# Fitting a nanobody to a loop on a Fido domain

A phenylalanine stands out from a surface loop of our target, a Fido domain-containing protein from Microlunatus. Our starting nanobody gathers around its ring and runs alongside the residues that follow. Every structure and binding outcome here comes from computer prediction, with nothing measured at the bench.

Target: MTLRDPGLLAGALARPATWAFGTEVYPGLHTKAAALCDAINHSHPLIDGNKRLSWVLTVLFYRRNGHDLATTPDDGEKFVLSVAAGHRELADIASWLEKHSHELPA

Starting nanobody: QVQLQESGGGLVQAGGSLRLSCAASGRTSSITAVGWFRQAPGKEREFVAAIILIGGRTNYADSVKGRFTISRDNAKNTVYLQMNSLKPEDTAVYYCAAASIYSGTGLPDYWGQGTQVTVSS

Structure prediction before any mutation:
Amino acid sequence: MTLRDPGLLAGALARPATWAFGTEVYPGLHTKAAALCDAINHSHPLIDGNKRLSWVLTVLFYRRNGHDLATTPDDGEKFVLSVAAGHRELADIASWLEKHSHELPA
Amino acid sequence: QVQLQESGGGLVQAGGSLRLSCAASGRTSSITAVGWFRQAPGKEREFVAAIILIGGRTNYADSVKGRFTISRDNAKNTVYLQMNSLKPEDTAVYYCAAASIYSGTGLPDYWGQGTQVTVSS
Repeated sequence: MTLRDPGLLAGALARPATWAFGTEVYPGLHTKAAALCDAINHSHPLIDGNKRLSWVLTVLFYRRNGHDLATTPDDGEKFVLSVAAGHRELADIASWLEKHSHELPA
Repeated sequence: QVQLQESGGGLVQAGGSLRLSCAASGRTSSITAVGWFRQAPGKEREFVAAIILIGGRTNYADSVKGRFTISRDNAKNTVYLQMNSLKPEDTAVYYCAAASIYSGTGLPDYWGQGTQVTVSS
């Protein structure tokens, strides 16, 4: 896993917390997760492996926030490919992630 | 590398309506929000309205809620401010502003030159 541009990675990691004109751009857990997933797949902070990175970081984002993101490896791969290909709007990404996530016990 | 151009300002009687346009050009793909600010003589520039381009959520200053509507034309990179029930207190230079996804402060990165709106009593 080779970092192409650390600034692109830092920017993608910061995207869920973006504000504009006093308004949160990505409100809520699932929209923030979608923003992170989308940012990695389209900014390409790595030379290779950006799809895998986006999935790993999205899972870690959920776990940091008391949720688990779980699906079959095949469905997860198909999903990330669809995001990277530009076939999903942010709302569709967020809906898919919400459907495949659940809260963890305290 | 984003240019914003306002149009639609002018003189209108109280109770009247105007629609302002903000056309964006250049490297617009990084823009996450577009908004309007205004500045009356001797006053600080104040927020009027904004639209978040992803999802279309809007936010308005309390002084304009119910009278002003911000919207966009997805095909033209253009944002509109429909101003109804105008009052003399709305007299100001109106500025279009845009924020990019790279803004660390949430403040506008780009500003237009402004368009005058004058509301006579």

Residues are numbered sequentially along each chain, not by an antibody scheme. The target's phenylalanine is F21, and the nanobody meets it with CDR1, CDR3, CDR2 and the framework. CDR2 also follows the target from T23 to P27. Each mutant is made from, and compared with, the best design so far, which we call the reference.

## 1. R57Y

True or false: with R57Y, the nanobody is predicted to bind less well than the reference? True. In CDR2, R57 hydrogen-bonds to the backbone of the target's E24 and V25 and rests against its P27. With tyrosine, the model finds no convincing placement for the nanobody. A rigid ring may be unable to reach those backbone groups as flexible arginine does.

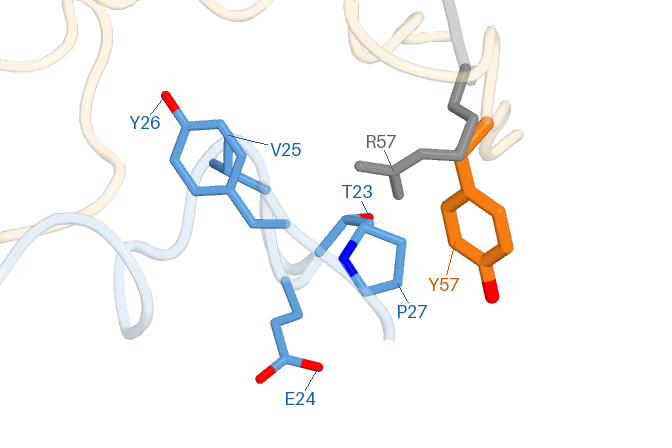
R57Y beside target residues T23 to P27, with the old side chain gray, the new one orange and the target blue. Each close-up shows one of several predicted models, with close polar atoms joined by dashes; only those that persist from model to model count as bonds in the text.

## 2. A33L

Does A33L tighten or loosen predicted binding? It loosens it, by the look of things. The methyl group of A33, in CDR1, lies against the target's F21, and with leucine the complex becomes uncertain. The larger side chain probably takes space that the ring needs.

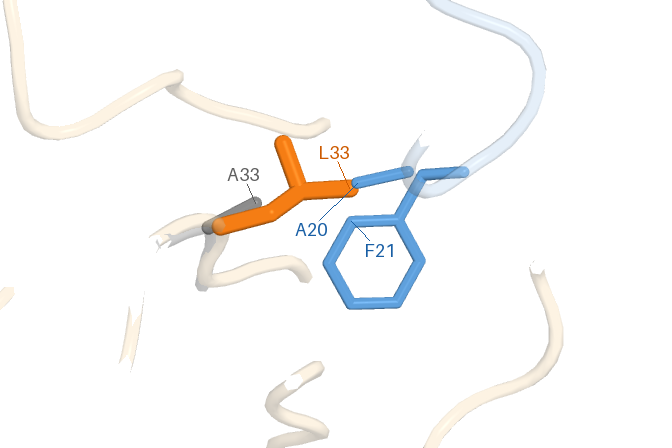
A33L, laid onto the earlier design's pose, near target A20 and F21.

## 3. A50G

Is A50G favourable or unfavourable in the model? Neither; it looks neutral. A50, in CDR2, touches the target's F21, which glycine only grazes. The nanobody's R57 gains contact with target T23, while hydrogen bonds from its N59 to T23 and its G106 to F21 disappear. The reference stays as it is.

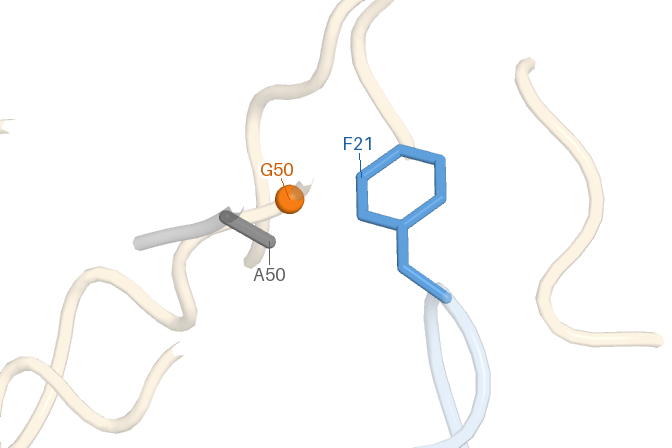
A50G next to target F21.

## 4. R57T/A99L/P108Y

Is R57T/A99L/P108Y expected to undermine what the reference does well? Yes, it undermines it. CDR2 gives up the arginine that bonds to the target backbone, while A99 and P108, both CDR3 neighbours of the target's F21, grow larger. No reliable arrangement emerges. Crowding around the ring is plausible, but we cannot single out one mutation.

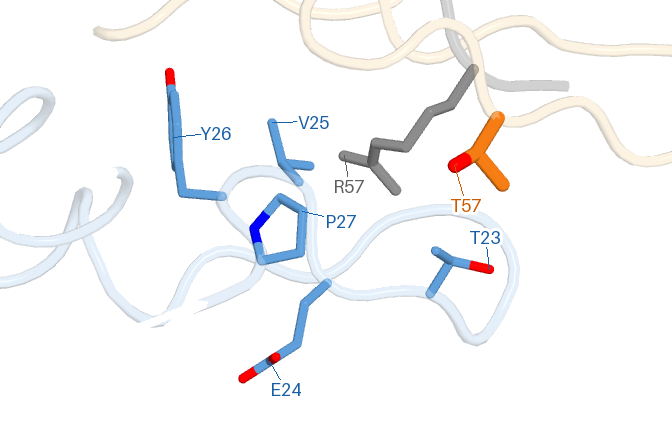
R57T alongside target residues T23 to P27.

## 5. V34T/A98V/G106D

Gain, loss or no change from V34T/A98V/G106D? No real change is predicted. Positions 34 in CDR1 and 98 in CDR3 only brush the target's F21, before and after. In CDR3, the backbone hydrogen bond from G106 to F21 gives way to contact between D106 and the target's W19. The trade may roughly balance, and none of these mutations is kept.

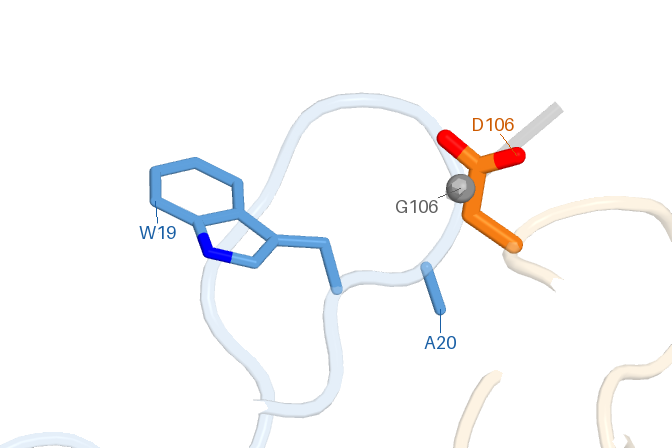
G106D near target W19 and A20.

## 6. V34A

True or false: V34A leaves the nanobody with weaker predicted binding? True. V34 in CDR1 hardly meets the target's F21, so its contacts do not explain why the alanine mutant has no dependable placement. This position usually points into a nanobody's core. Valine and the similarly shaped threonine of mutant 5 may support CDR1 in a way alanine cannot.

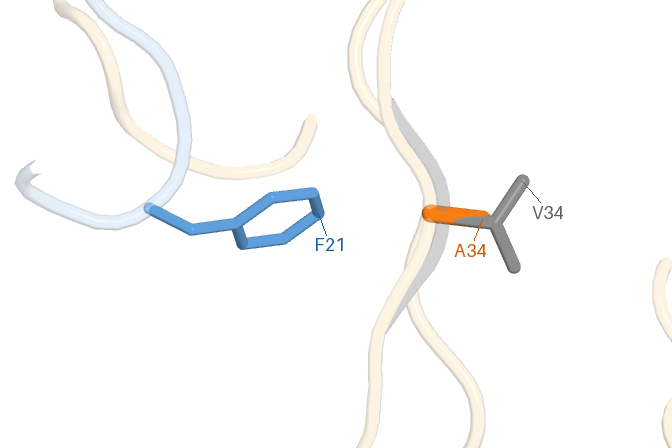
V34A and target F21.

## 7. N59Q/A99I/P108W

With N59Q/A99I/P108W, is modelled binding tighter or looser? Looser, it seems. In the reference, N59 in CDR2 hydrogen-bonds to the target's T23, and A99 and P108 in CDR3 flank its F21. With all of them enlarged, the model cannot settle on a complex. As in mutant 4, bulk beside the ring is a suspect, though the glutamine could also contribute.

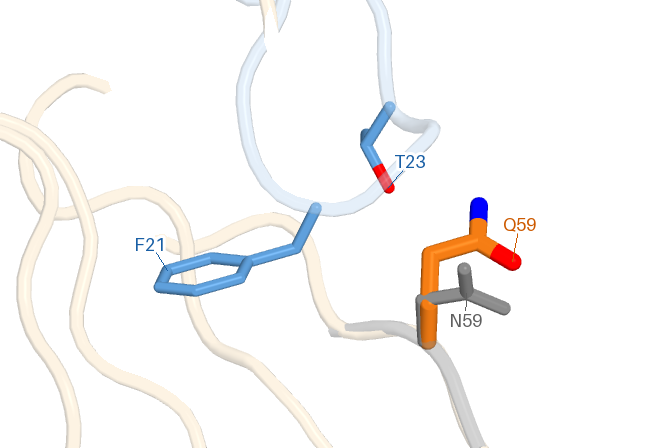
N59Q, laid onto the earlier design's pose, near target F21 and T23.

## 8. I52T

Would you call I52T favourable or unfavourable? Neither; it is computed to be about neutral. Threonine at this CDR2 position leans on the target's T23 and V25 just as isoleucine does. The nanobody's T32 gains contact with V25, but its R57 and N59 lose hydrogen bonds to target E24 and T23, respectively. A smaller, polar residue appears tolerable, but the reference is unchanged.

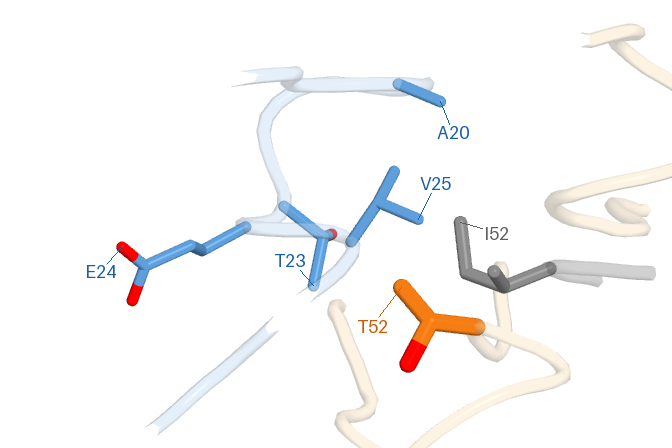
I52T among target A20, T23, E24 and V25.

## 9. G106S

Does G106S undermine the reference's predicted binding? Yes, it does. G106 in CDR3 shares a backbone hydrogen bond with the target's F21, and the serine mutant cannot be positioned with confidence. It is tempting to call glycine essential, but aspartate is tolerated here in mutant 5, alongside other mutations. The contacts leave the difference unexplained.

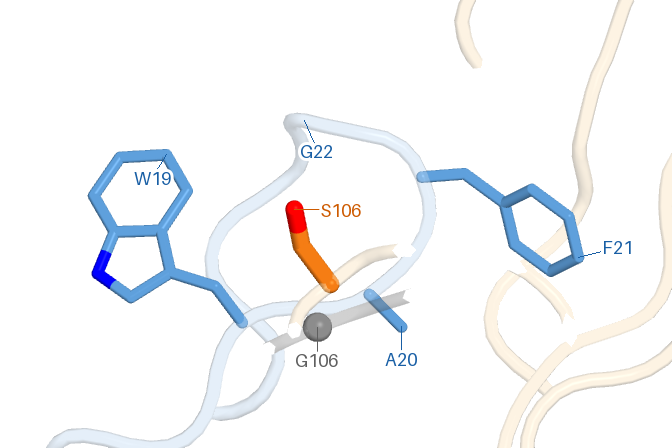
G106S beside target W19, A20, F21 and G22.

## 10. I52S/T58Y/Y102E

Is I52S/T58Y/Y102E a gain, a loss or no change? A predicted gain, and all three mutations enter the reference. In CDR2, S52 swaps isoleucine's contact with the target's T23 and V25 for a hydrogen bond to its E24 backbone. Y58 skims T23, where threonine had no lasting contact, and position 102 in CDR3 makes no consistent contact either way.

Nearby, the nanobody's T32 meets target V25, and its N59 trades a hydrogen bond to T23 for contact with G22. Its R57 lets go of the E24 backbone and forms a salt bridge with that residue. Serine is an appealing explanation, but the credit belongs to the set.

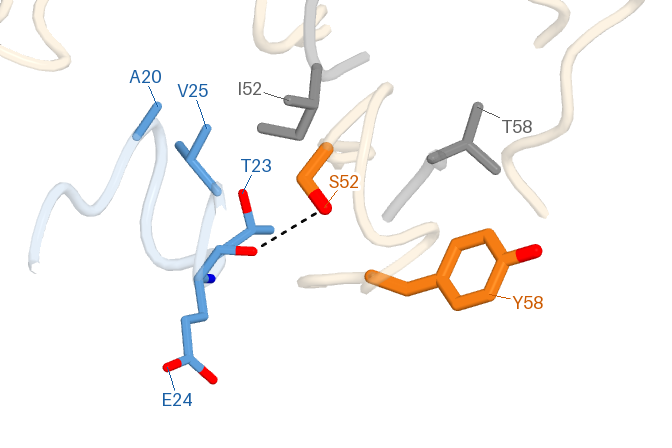
I52S and T58Y with target A20, T23, E24 and V25.

## 11. R57T

True or false: with R57T alone, the nanobody is expected to bind less well than the reference? False; predicted binding improves, and R57T is carried forward. This CDR2 position gives up its salt bridge with the target's E24, but threonine hydrogen-bonds to T23 and the E24 backbone while staying against P27. The nanobody's S52 shifts its hydrogen bond from E24 to the V25 backbone, and both S52 and I54 settle against V25.

A short polar side chain may let CDR2 lie closer to the target. Mutant 4 also carries R57T, which shows how little a combination, on a different background, says about one member.

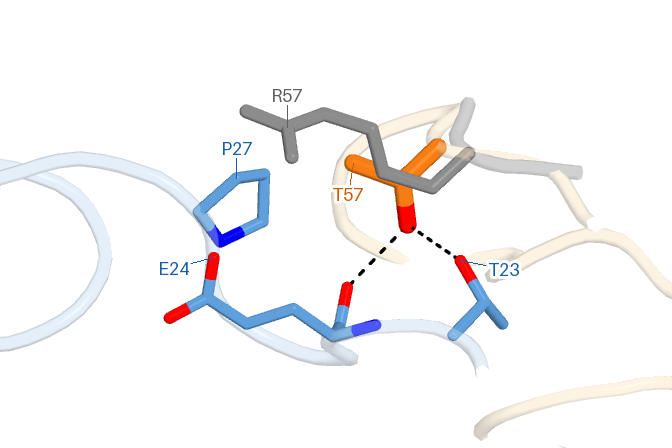
R57T with target T23, E24 and P27.

## 12. G55L

Does G55L tighten or loosen the modelled interaction? It loosens it sharply. G55 in CDR2 makes a backbone-to-backbone hydrogen bond with the target's V25, and leucine leaves no credible complex. Glycine can adopt backbone angles that other residues resist, so leucine may distort the turn or simply lack room.

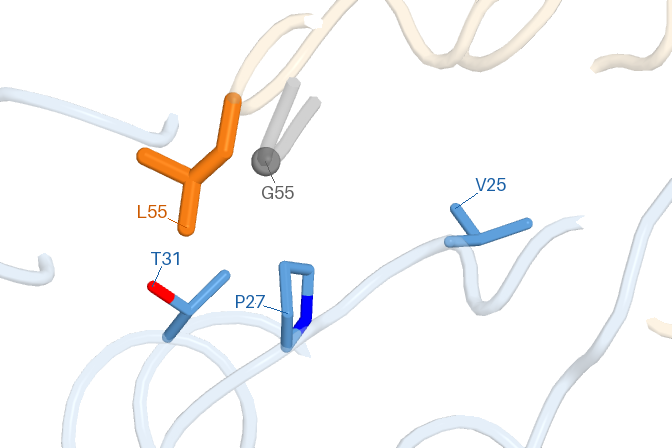
G55L near target V25, P27 and T31.

## 13. A33F/T57M/N59L

Favourable or unfavourable: what is the prediction for A33F/T57M/N59L? Strongly unfavourable. A33 in CDR1 borders the target's F21. In CDR2, T57 bonds to target T23 and E24, and N59 to the backbone of F21 and G22. The mutant's placement is unresolved. Crowding the ring and removing polar side chains could each hurt, and this test does not separate them.

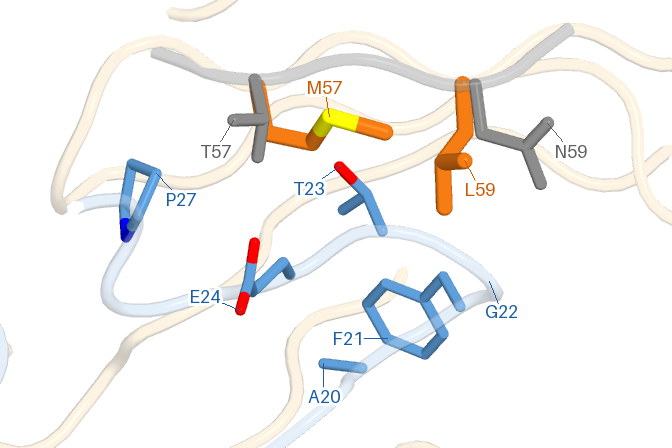
T57M and N59L, laid onto the earlier design's pose, with target A20 to E24 and P27.

## 14. S52A

Does S52A undermine what the reference achieves in the model? Yes, it weakens predicted binding. S52 in CDR2 touches the target's V25 and hydrogen-bonds to its backbone, whereas alanine only brushes T23, E24 and V25. The nanobody's I54 and G55 also lose their hold on V25, and its N59 loses a bond to target G22. The serine hydroxyl seems to help align this whole stretch.

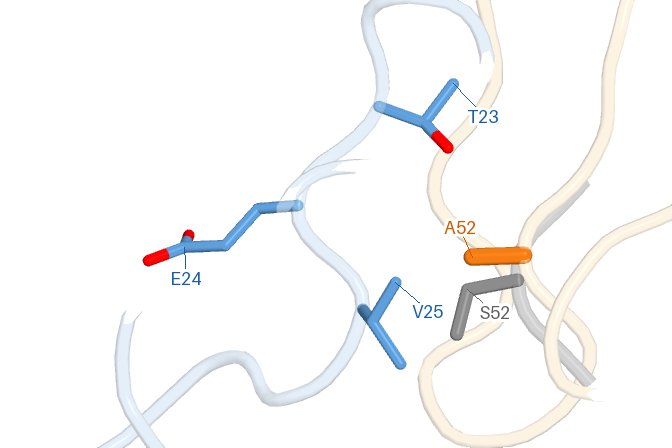
S52A facing target T23, E24 and V25.

## 15. S52N

Gain, loss or no change from S52N? A large predicted loss. The CDR2 asparagine looks well connected: it keeps serine's contacts with the target's V25, touches T23 and bonds to the E24 backbone. However, the nanobody's G55 loses its hydrogen bond to V25, and T57 and Y58 lose theirs to T23. The longer polar group probably makes its own bonds at its neighbours' expense.

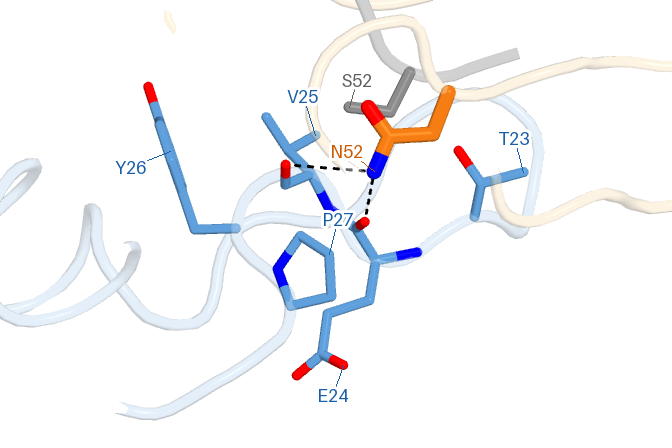
S52N alongside target residues T23 to P27.

## 16. A50G

True or false: on the current reference, A50G lowers predicted binding? False; it raises it, and the mutation is kept. Alanine's contact with the target's F21 fades, leaving this CDR2 glycine just grazing F21 and T23. A97 in CDR3 now meets the ring, although the nanobody's G55 and N59 lose hydrogen bonds to target V25 and F21, respectively.

Removing the methyl may let the ring sit differently, but the contacts do not fully explain the gain. The same mutation is neutral in mutant 3, so its value appears to depend on the surrounding sequence.

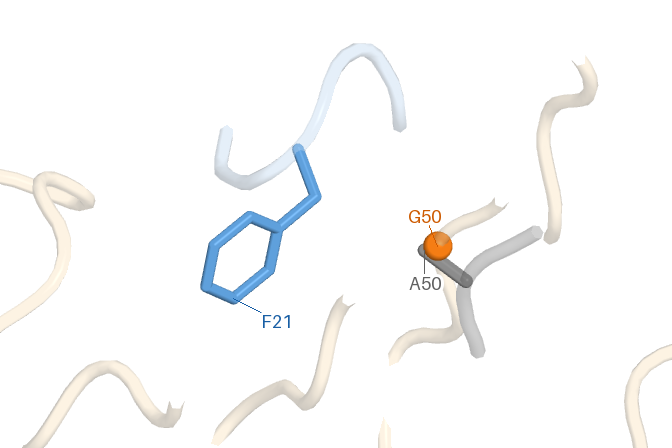
A50G beside target F21.

## 17. G35E

With G35E, is binding expected to be tighter or looser? Much looser. G35 in CDR1 sits just within reach of the target's F21, and with glutamate the model offers no trustworthy complex. A long, charged side chain is probably a poor fit for the nonpolar space around the ring.

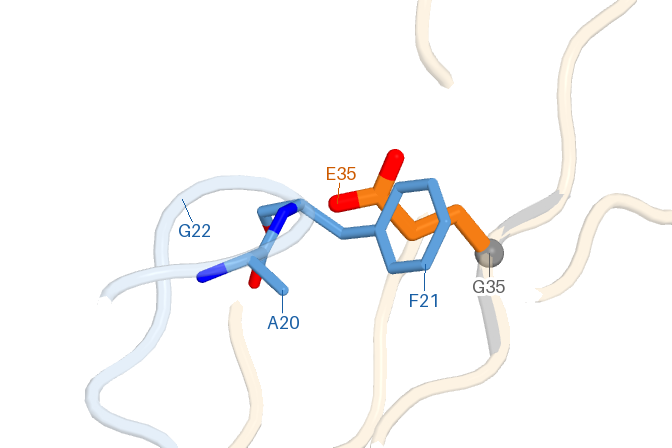
G35E, laid onto the earlier design's pose, near target A20, F21 and G22.

## 18. N59D

Is N59D favourable or unfavourable for predicted binding? Neither; it comes out about even, so asparagine stays. Aspartate keeps this CDR2 position against the target's G22 but loses the hydrogen bond to its backbone. That suggests the bond matters little here, provided the side chain keeps a similar shape.

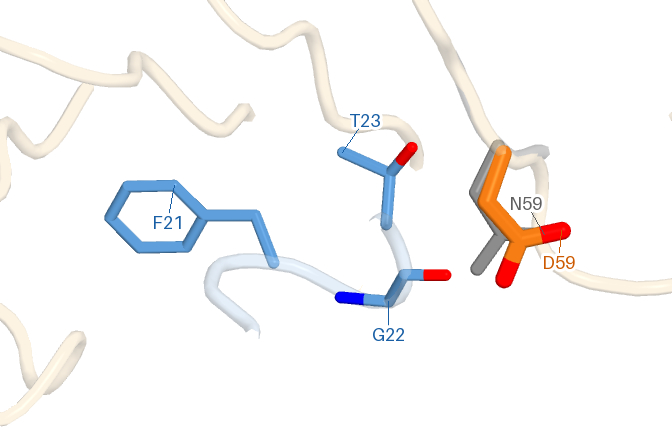
N59D with target F21, G22 and T23.

## 19. G35N/I54F/I101A

Is G35N/I54F/I101A predicted to undermine the reference? Yes, severely. G35 in CDR1 adjoins the target's F21, I54 in CDR2 nestles against its V25, Y26 and L90, and I101 in CDR3 rests on its R15. The mutant has no well-defined placement. Filling position 35 echoes G35E, but reshaping position 54 or trimming position 101 could matter too.

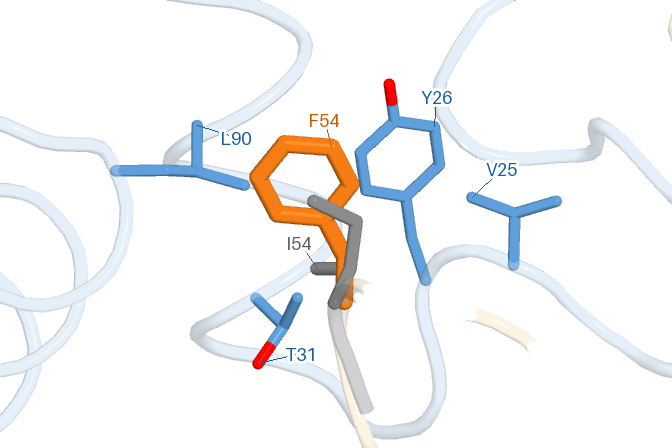
I54F, laid onto the earlier design's pose, near target V25, Y26, T31 and L90.

## The resulting design

The best design is mutant 16, which carries A50G/I52S/R57T/T58Y/Y102E. It is predicted to bind far better than the starting nanobody, although the modelled interface is only moderately confident.

Final nanobody: QVQLQESGGGLVQAGGSLRLSCAASGRTSSITAVGWFRQAPGKEREFVAGISLIGGTYNYADSVKGRFTISRDNAKNTVYLQMNSLKPEDTAVYYCAAASIESGTGLPDYWGQGTQVTVSS

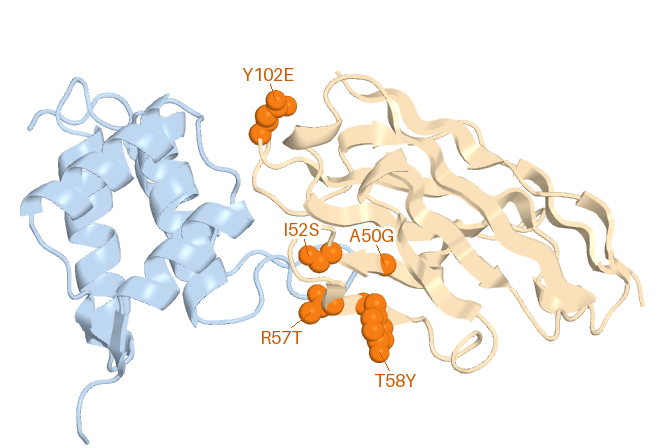
The whole final complex, with the target pale blue, the nanobody pale orange and side chains that differ from the start as orange spheres.

## What this target wants from a binder

The predictions favor a roomy, nonpolar pocket for the target's F21. The nanobody lines it with A33, F37, F47, A97, A99 and P108, while G35 and G50 leave space. Larger residues at 33 or 35 fare badly, as do combinations that enlarge both 99 and 108.

Along the target's G22 to V25, the predictions favor short polar side chains and backbone hydrogen bonds. The nanobody's S52 bonds to V25, T57 to T23 and E24, and the backbone of Y58 to T23. Position 59 accepts asparagine or aspartate against G22. At the edges, the nanobody's hydrophobic I54 covers target V25, Y26 and L90, and its I101 meets R15, though neither is tested alone.

The models also argue against leucine in place of the nanobody's G55, alanine at 34 or 52, serine at 106, and asparagine at 52, whose extra contacts come with losses elsewhere in CDR2.